The surface covered by this nanobody was a helical face of a STAS domain-containing protein from Bacillales, where leucine, isoleucine and methionine side chains lay alongside glutamine, histidine and tyrosine. All the structures and effects described here were computed from models of the interface, and none was measured.

Target sequence: MSSLLTYVLELDQANQQIQNLSAPIVPITKGLAILPIIGDITGTRAQTIIHIALSYSQEMSLTHLVIDLSGILKIDNTISGYLLSMVNMLRLVGVEPILTGFRPDMAIKAHEINIDLGDVKIYSNVREALSRIGLAST

Starting nanobody: QVQLVESGGGLVQVGGSLRLSCVVSGSSFLVGTVGWYRQAPGKRREMVADIDFMGTTKYAGSVKGRFTISRDNAKKTSYLQMNNVKPEDTGVYYCRLSFQDDYWGQGTQVTVSS

This is the structural model for those sequences.
């Protein structure tokens, strides 16, 4: 009993550490990557995600970063503030962010609370975003 | 290597105004919390104000309503606007950047004269 409980607690701690410390940026082609954001976005996690995004963008000389929101738990004024800060900071370092994956329930909520993400481009999914980037570069 | 350089200190009359600046080298500024601290002779260094990466501010009770902290991410600079200064505001003002580690400037002297 106690050994099994210890094992389960250690798995839960390891999974939380993976989610909290990981920012699995997925390279697509030269200058373009995808950042999927999954789960809850706390202030500390938002700070870490933004730091990793900025660092990766510089190391890999990105021109665009697709930020996939399909896996976030909710949208509210606090989370929209984190996203807007990330958008603005990426632009300061020469990276154009693109948002994707607003689920219908989140889109309704964002409209209800009048969330303002500025002039950032938003597409329904990553595939559409990649298609639009390819059309713009041809 | 993060470096912080404060400026704008000097002599100011009671009731006057002064603006301090802190220029930060490096991208850690963008994600870090910038703080202003002060130390009077013979006293501990105390928090005056801070501003996080979202722009959320906190103030010591003794300066609330008189001081305003701000940040300019494009210039990697934080400002502390000191209005209606009092003799107890005299001290060395230090800039702090907090992200993973703490980084401090060398300080700038503020002297409030009556």

Residues are numbered sequentially along each chain, without an antibody numbering scheme. In the starting model, the nanobody's CDR1 lay against target I50, H51, L54 and M89, with a backbone hydrogen bond to Q47. CDR2 reached across to target G81 and Y82, and CDR3 met Q47 and H51.

## Step 1: S27I

The binder's S27, in CDR1, only grazed target Q58. For the S27I variant, predicted affinity improved, and it became the current lead. The isoleucine packed against target L54 and S55, probably covering nonpolar surface that serine was too small to reach.

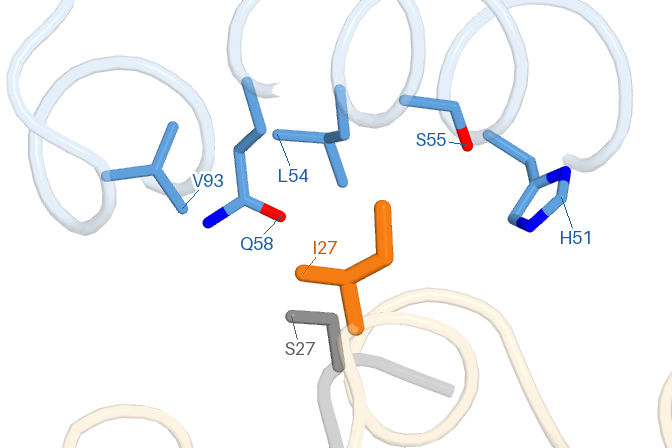
S27I near target L54, S55 and Q58, with the old side chain in gray, the new one in orange and target residues in blue. These views use one predicted model apiece and draw its polar contacts as dashes; the description keeps to bonds found in a majority of the models.

## Step 2: L30F/T56K

Binder L30, in CDR1, rested on target L54 and M89, while T56 in CDR2 had no stable contact. Relative to the current lead, L30F/T56K strengthened the modelled association, and both changes were carried forward.

F30 kept the leucine's partners and extended to target L92 and V93, and binder I27 picked up H51. K56 stayed clear of the target. A larger ring filling a hydrophobic patch is the natural explanation, although the two changes were not tested separately against that lead.

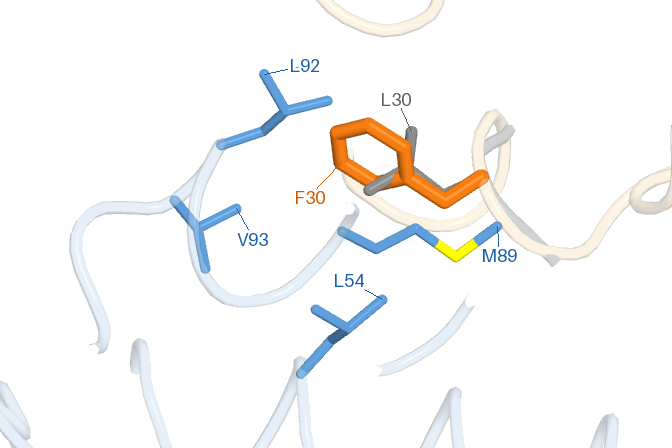
L30F beside target L54, M89, L92 and V93.

## Step 3: M54H

The binder's M54, in CDR2, lay against target G81 and Y82. Placed in the current lead, M54H shifted predicted binding sharply for the worse and was dropped. The variant had no reliable docked position. Glycine leaves the helix backbone exposed, and a rigid, polar imidazole may have fitted there less well than a pliable methionine.

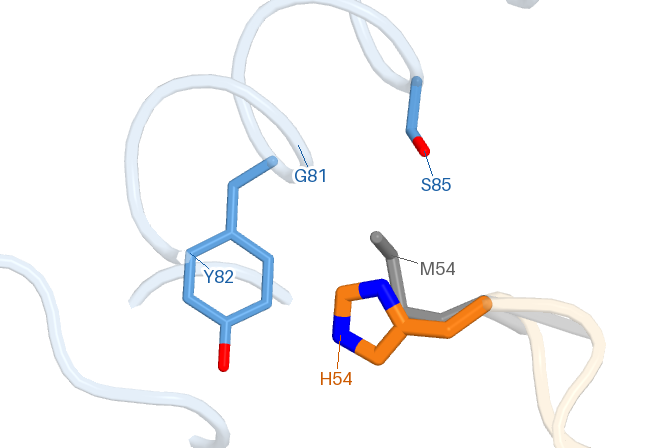
M54H laid onto the earlier design's pose, near target G81, Y82 and S85.

## Step 4: F99T

Binder F99, in CDR3, packed against target Q47 and H51. Engineered into the current lead, F99T greatly loosened predicted binding and was not kept. The complex could not be modelled with confidence. Amide and imidazole groups both pack well on an aromatic face, which threonine presumably could not replace.

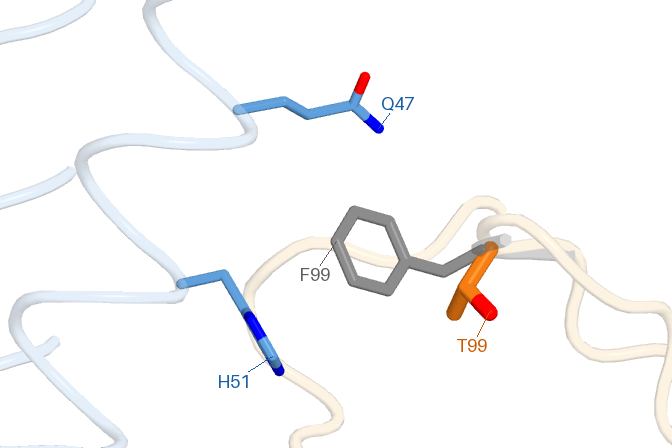
F99T laid onto the earlier design's pose, beside target Q47 and H51.

## Step 5: F30M/F53T

Binder F30 covered target L54, M89, L92 and V93, and F53 in CDR2 touched Q47 and Y82. Under F30M/F53T, computed affinity fell steeply, so the lead stood. No dependable arrangement emerged. Removing both rings probably cost much buried surface, but the loss could not be divided between them.

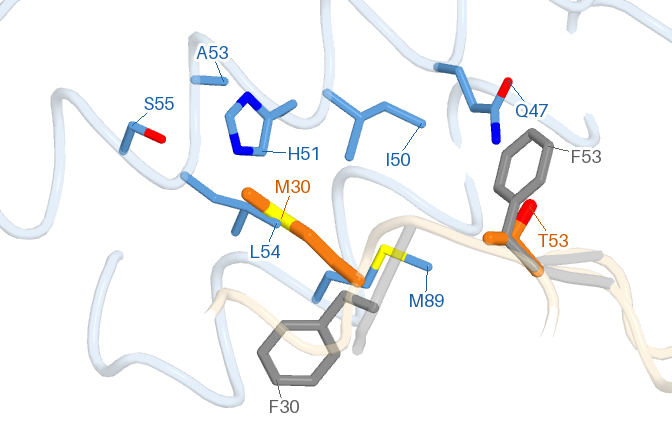
F30M/F53T laid onto the earlier design's pose, with target residues including Q47, I50, L54 and M89.

## Step 6: M54F

This change returned to the binder methionine lying on target G81 and Y82. For the M54F variant, predicted affinity declined sharply, and methionine stayed. Its placement on the target was uncertain. Since a nonpolar ring fared as poorly as histidine, shape seemed a likelier problem than polarity alone.

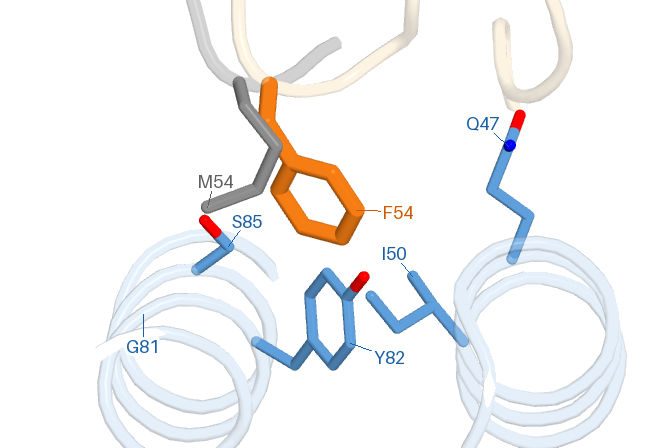
M54F near target G81, Y82 and S85.

## Step 7: M54T

Threonine was next to replace binder M54 against target G81 and Y82. Relative to the current lead, M54T weakened the predicted association, though less than either ring had, and it was set aside. T54 still touched Y82 but lost G81. A short, branched side chain apparently fitted the space without spanning it.

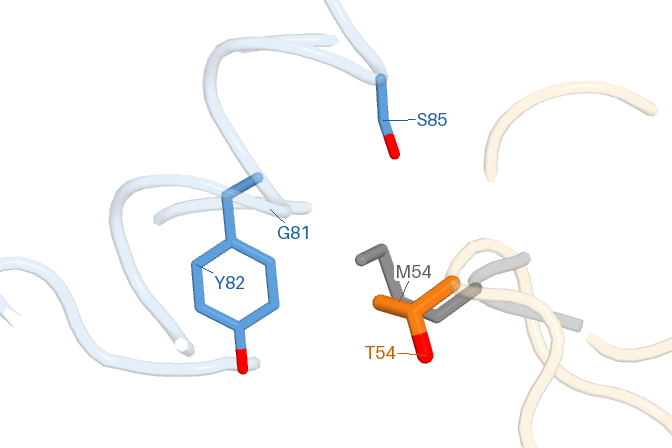
M54T beside target G81, Y82 and S85.

## Step 8: I27S/F30L

This pair restored the starting CDR1 while keeping K56. In the lead, binder I27 touched target H51, L54 and S55, and F30 touched L54, M89, L92 and V93. Together, I27S/F30L shifted modelled binding very unfavorably and were rejected.

S27 formed a hydrogen bond to target Q58, while L30 fell short of L92 and V93. The polar bond apparently did not repay the lost packing. K56 could not sustain the lead's performance alone, which pointed to the two CDR1 side chains jointly.

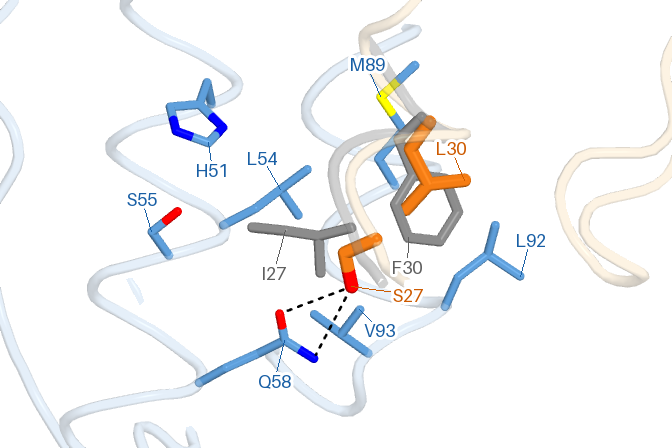
I27S/F30L with target residues including L54, S55, Q58, L92 and V93.

## Step 9: S28Q/F99W

Binder S28, in CDR1, just brushed target H51, while F99 packed on H51 and Q47. Built into the current lead, S28Q/F99W loosened predicted binding severely, and neither change was kept. Without a trustworthy model, the cause stayed unclear. Tryptophan may have been too bulky, or glutamine poorly suited to its place beside H51.

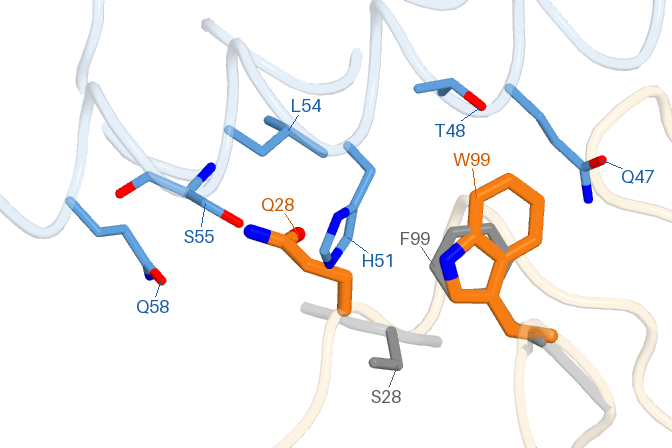
S28Q/F99W laid onto the earlier design's pose, with target residues including Q47, H51 and S55.

## Step 10: V31Q

Binder V31, in CDR1, packed against target I50 and H51, and its backbone hydrogen-bonded to Q47. Under V31Q, expected affinity went far down, and valine was retained. No convincing complex was obtained. Glutamine has the same backbone groups, so its longer, polar side chain may have crowded the site and pushed the loop away.

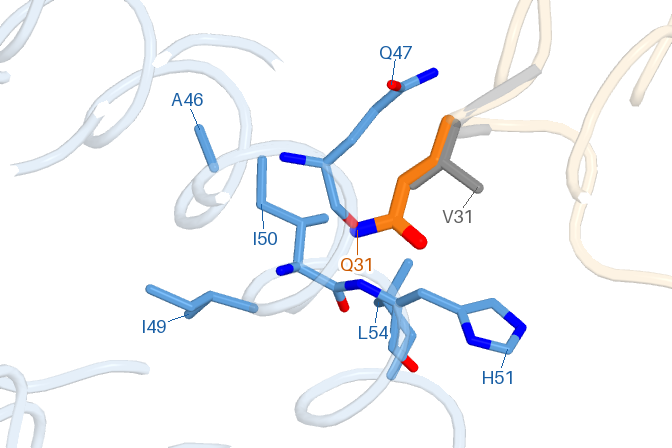
V31Q laid onto the earlier design's pose, with target residues including Q47, I50 and H51.

## Step 11: F30I

Here the binder ring spanning target L54, M89, L92 and V93 was exchanged for isoleucine. For the F30I variant, predicted affinity declined heavily, and the lead was unchanged. It could not be placed reliably, although designs with leucine here had docked. Hydrophobicity alone seemed insufficient, perhaps because isoleucine is smaller than phenylalanine and branches close to the backbone.

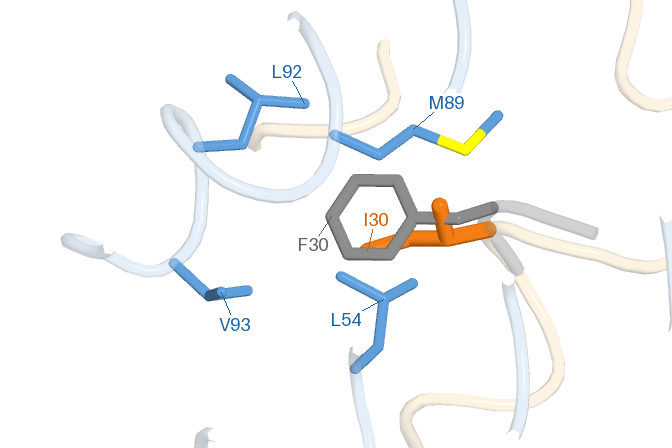
F30I beside target L54, M89, L92 and V93.

## Step 12: F99E

Glutamate took the place of binder F99 against target Q47 and H51. Relative to the current lead, F99E greatly weakened the computed association and was discarded. No well-defined binding mode appeared. A carboxylate could in principle pair with either neighbor, but as with threonine, losing the ring's flat surface probably mattered more.

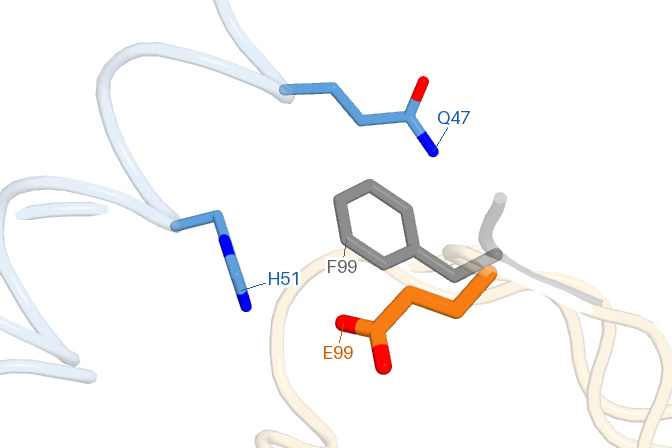
F99E laid onto the earlier design's pose, next to target Q47 and H51.

## Step 13: S28D

Binder S28, with its glancing contact on target H51, was now changed alone. Placed in the current lead, S28D shifted predicted binding far in the unfavorable direction and was not adopted. The model was too uncertain to show why. One possibility is that aspartate had to shed water without finding a good partner.

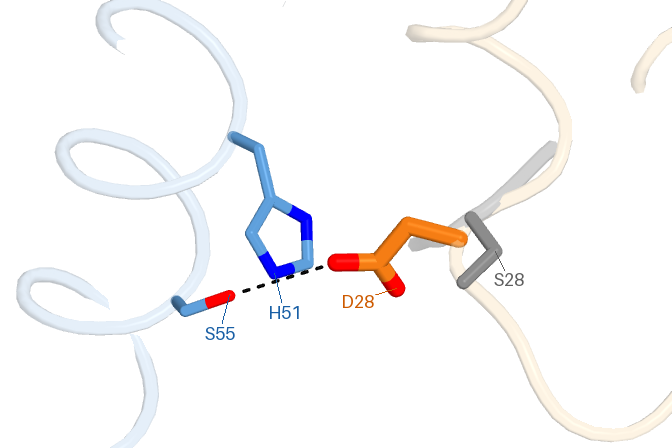
S28D near target H51 and S55.

## Step 14: S28L

The same binder serine at the edge of target H51 was replaced by leucine. Engineered into the current lead, S28L tightened predicted binding, and the variant became the new lead.

L28 packed on H51, while neighboring I27 gave up its own contact there. Set beside the aspartate result, this suggested that the histidine was better treated as a surface to cover than as a partner for a charge.

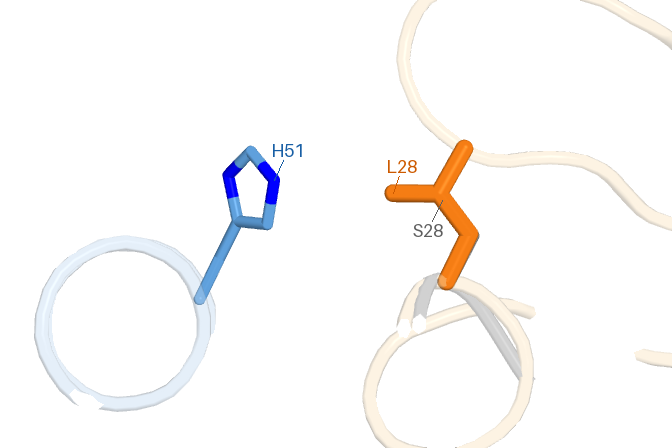
S28L beside target H51.

## Step 15: F53I

In the current lead, binder F53 lay against target Q47, I50 and Y82. Under F53I, modelled affinity dropped a long way, so phenylalanine stayed.

I53 reached only Y82, and binder F30 also lost target V93. The ring seemed to bridge these parts of the helical face, and may have helped hold CDR1 in position too.

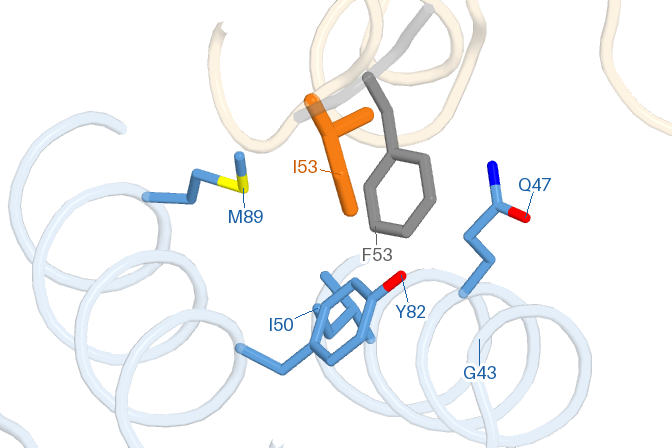
F53I with target residues including Q47, I50 and Y82.

## Step 16: V31T/F99S

Binder V31 packed on target I50 and H51 with its backbone bonded to Q47, and F99 covered Q47 and H51. For the V31T/F99S variant, predicted affinity declined steeply, and it was not kept. No credible docking resulted. The earlier replacements of F99 suggested that losing the ring could have been enough, leaving the effect of V31T unresolved.

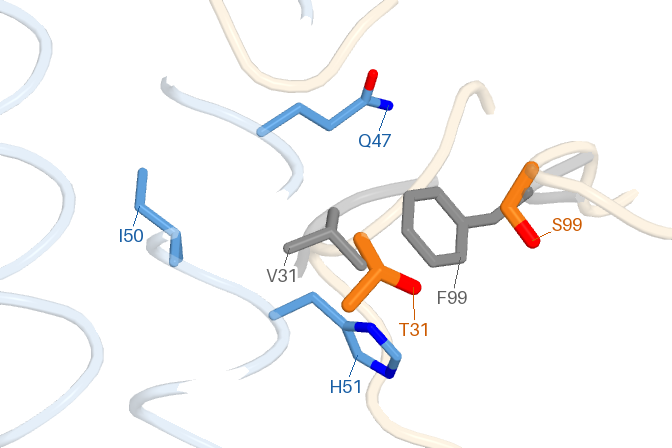
V31T/F99S laid onto the earlier design's pose, beside target Q47, I50 and H51.

## What the target wants

The best design came from step 14 and carried S27I/S28L/L30F/T56K. Its interface was confidently modelled, and its predicted binding was far better than the start's.

Final nanobody: QVQLVESGGGLVQVGGSLRLSCVVSGILFFVGTVGWYRQAPGKRREMVADIDFMGKTKYAGSVKGRFTISRDNAKKTSYLQMNNVKPEDTGVYYCRLSFQDDYWGQGTQVTVSS

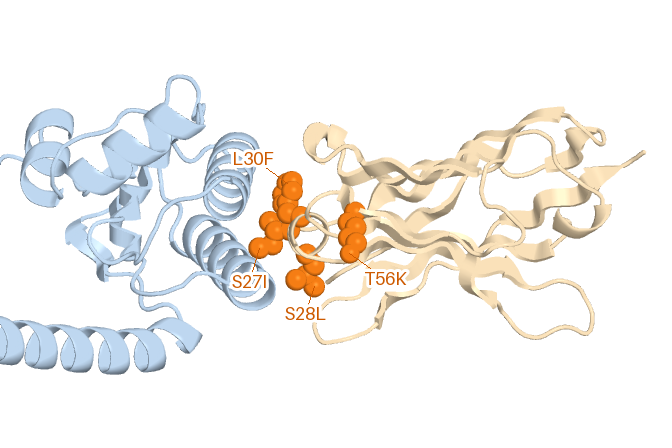
The final complex, with the target in pale blue, the binder in pale orange and side chains that differ from the start as orange spheres.

The predictions favored broad nonpolar coverage from the binder's CDR1: isoleucine at 27 against target L54, S55 and Q58, leucine at 28 on H51, and phenylalanine at 30 across L54, M89, L92 and V93. A compact valine suited 31, packing on I50 and H51 while its backbone bonded to Q47.

They also favored phenylalanine at binder position 53, against target Q47, I50 and Y82, and at 99, against Q47 and H51. Position 54 did best with flexible methionine along G81, Y82 and S85. K56 had no demonstrated role.

The changes to avoid, by these predictions, were trading any of those phenylalanines for a smaller or polar residue, putting a ring or a short threonine at 54, and placing aspartate at 28 or glutamine at 31. Even around its polar Q47 and H51, this target appeared to prefer well-fitted hydrophobic side chains.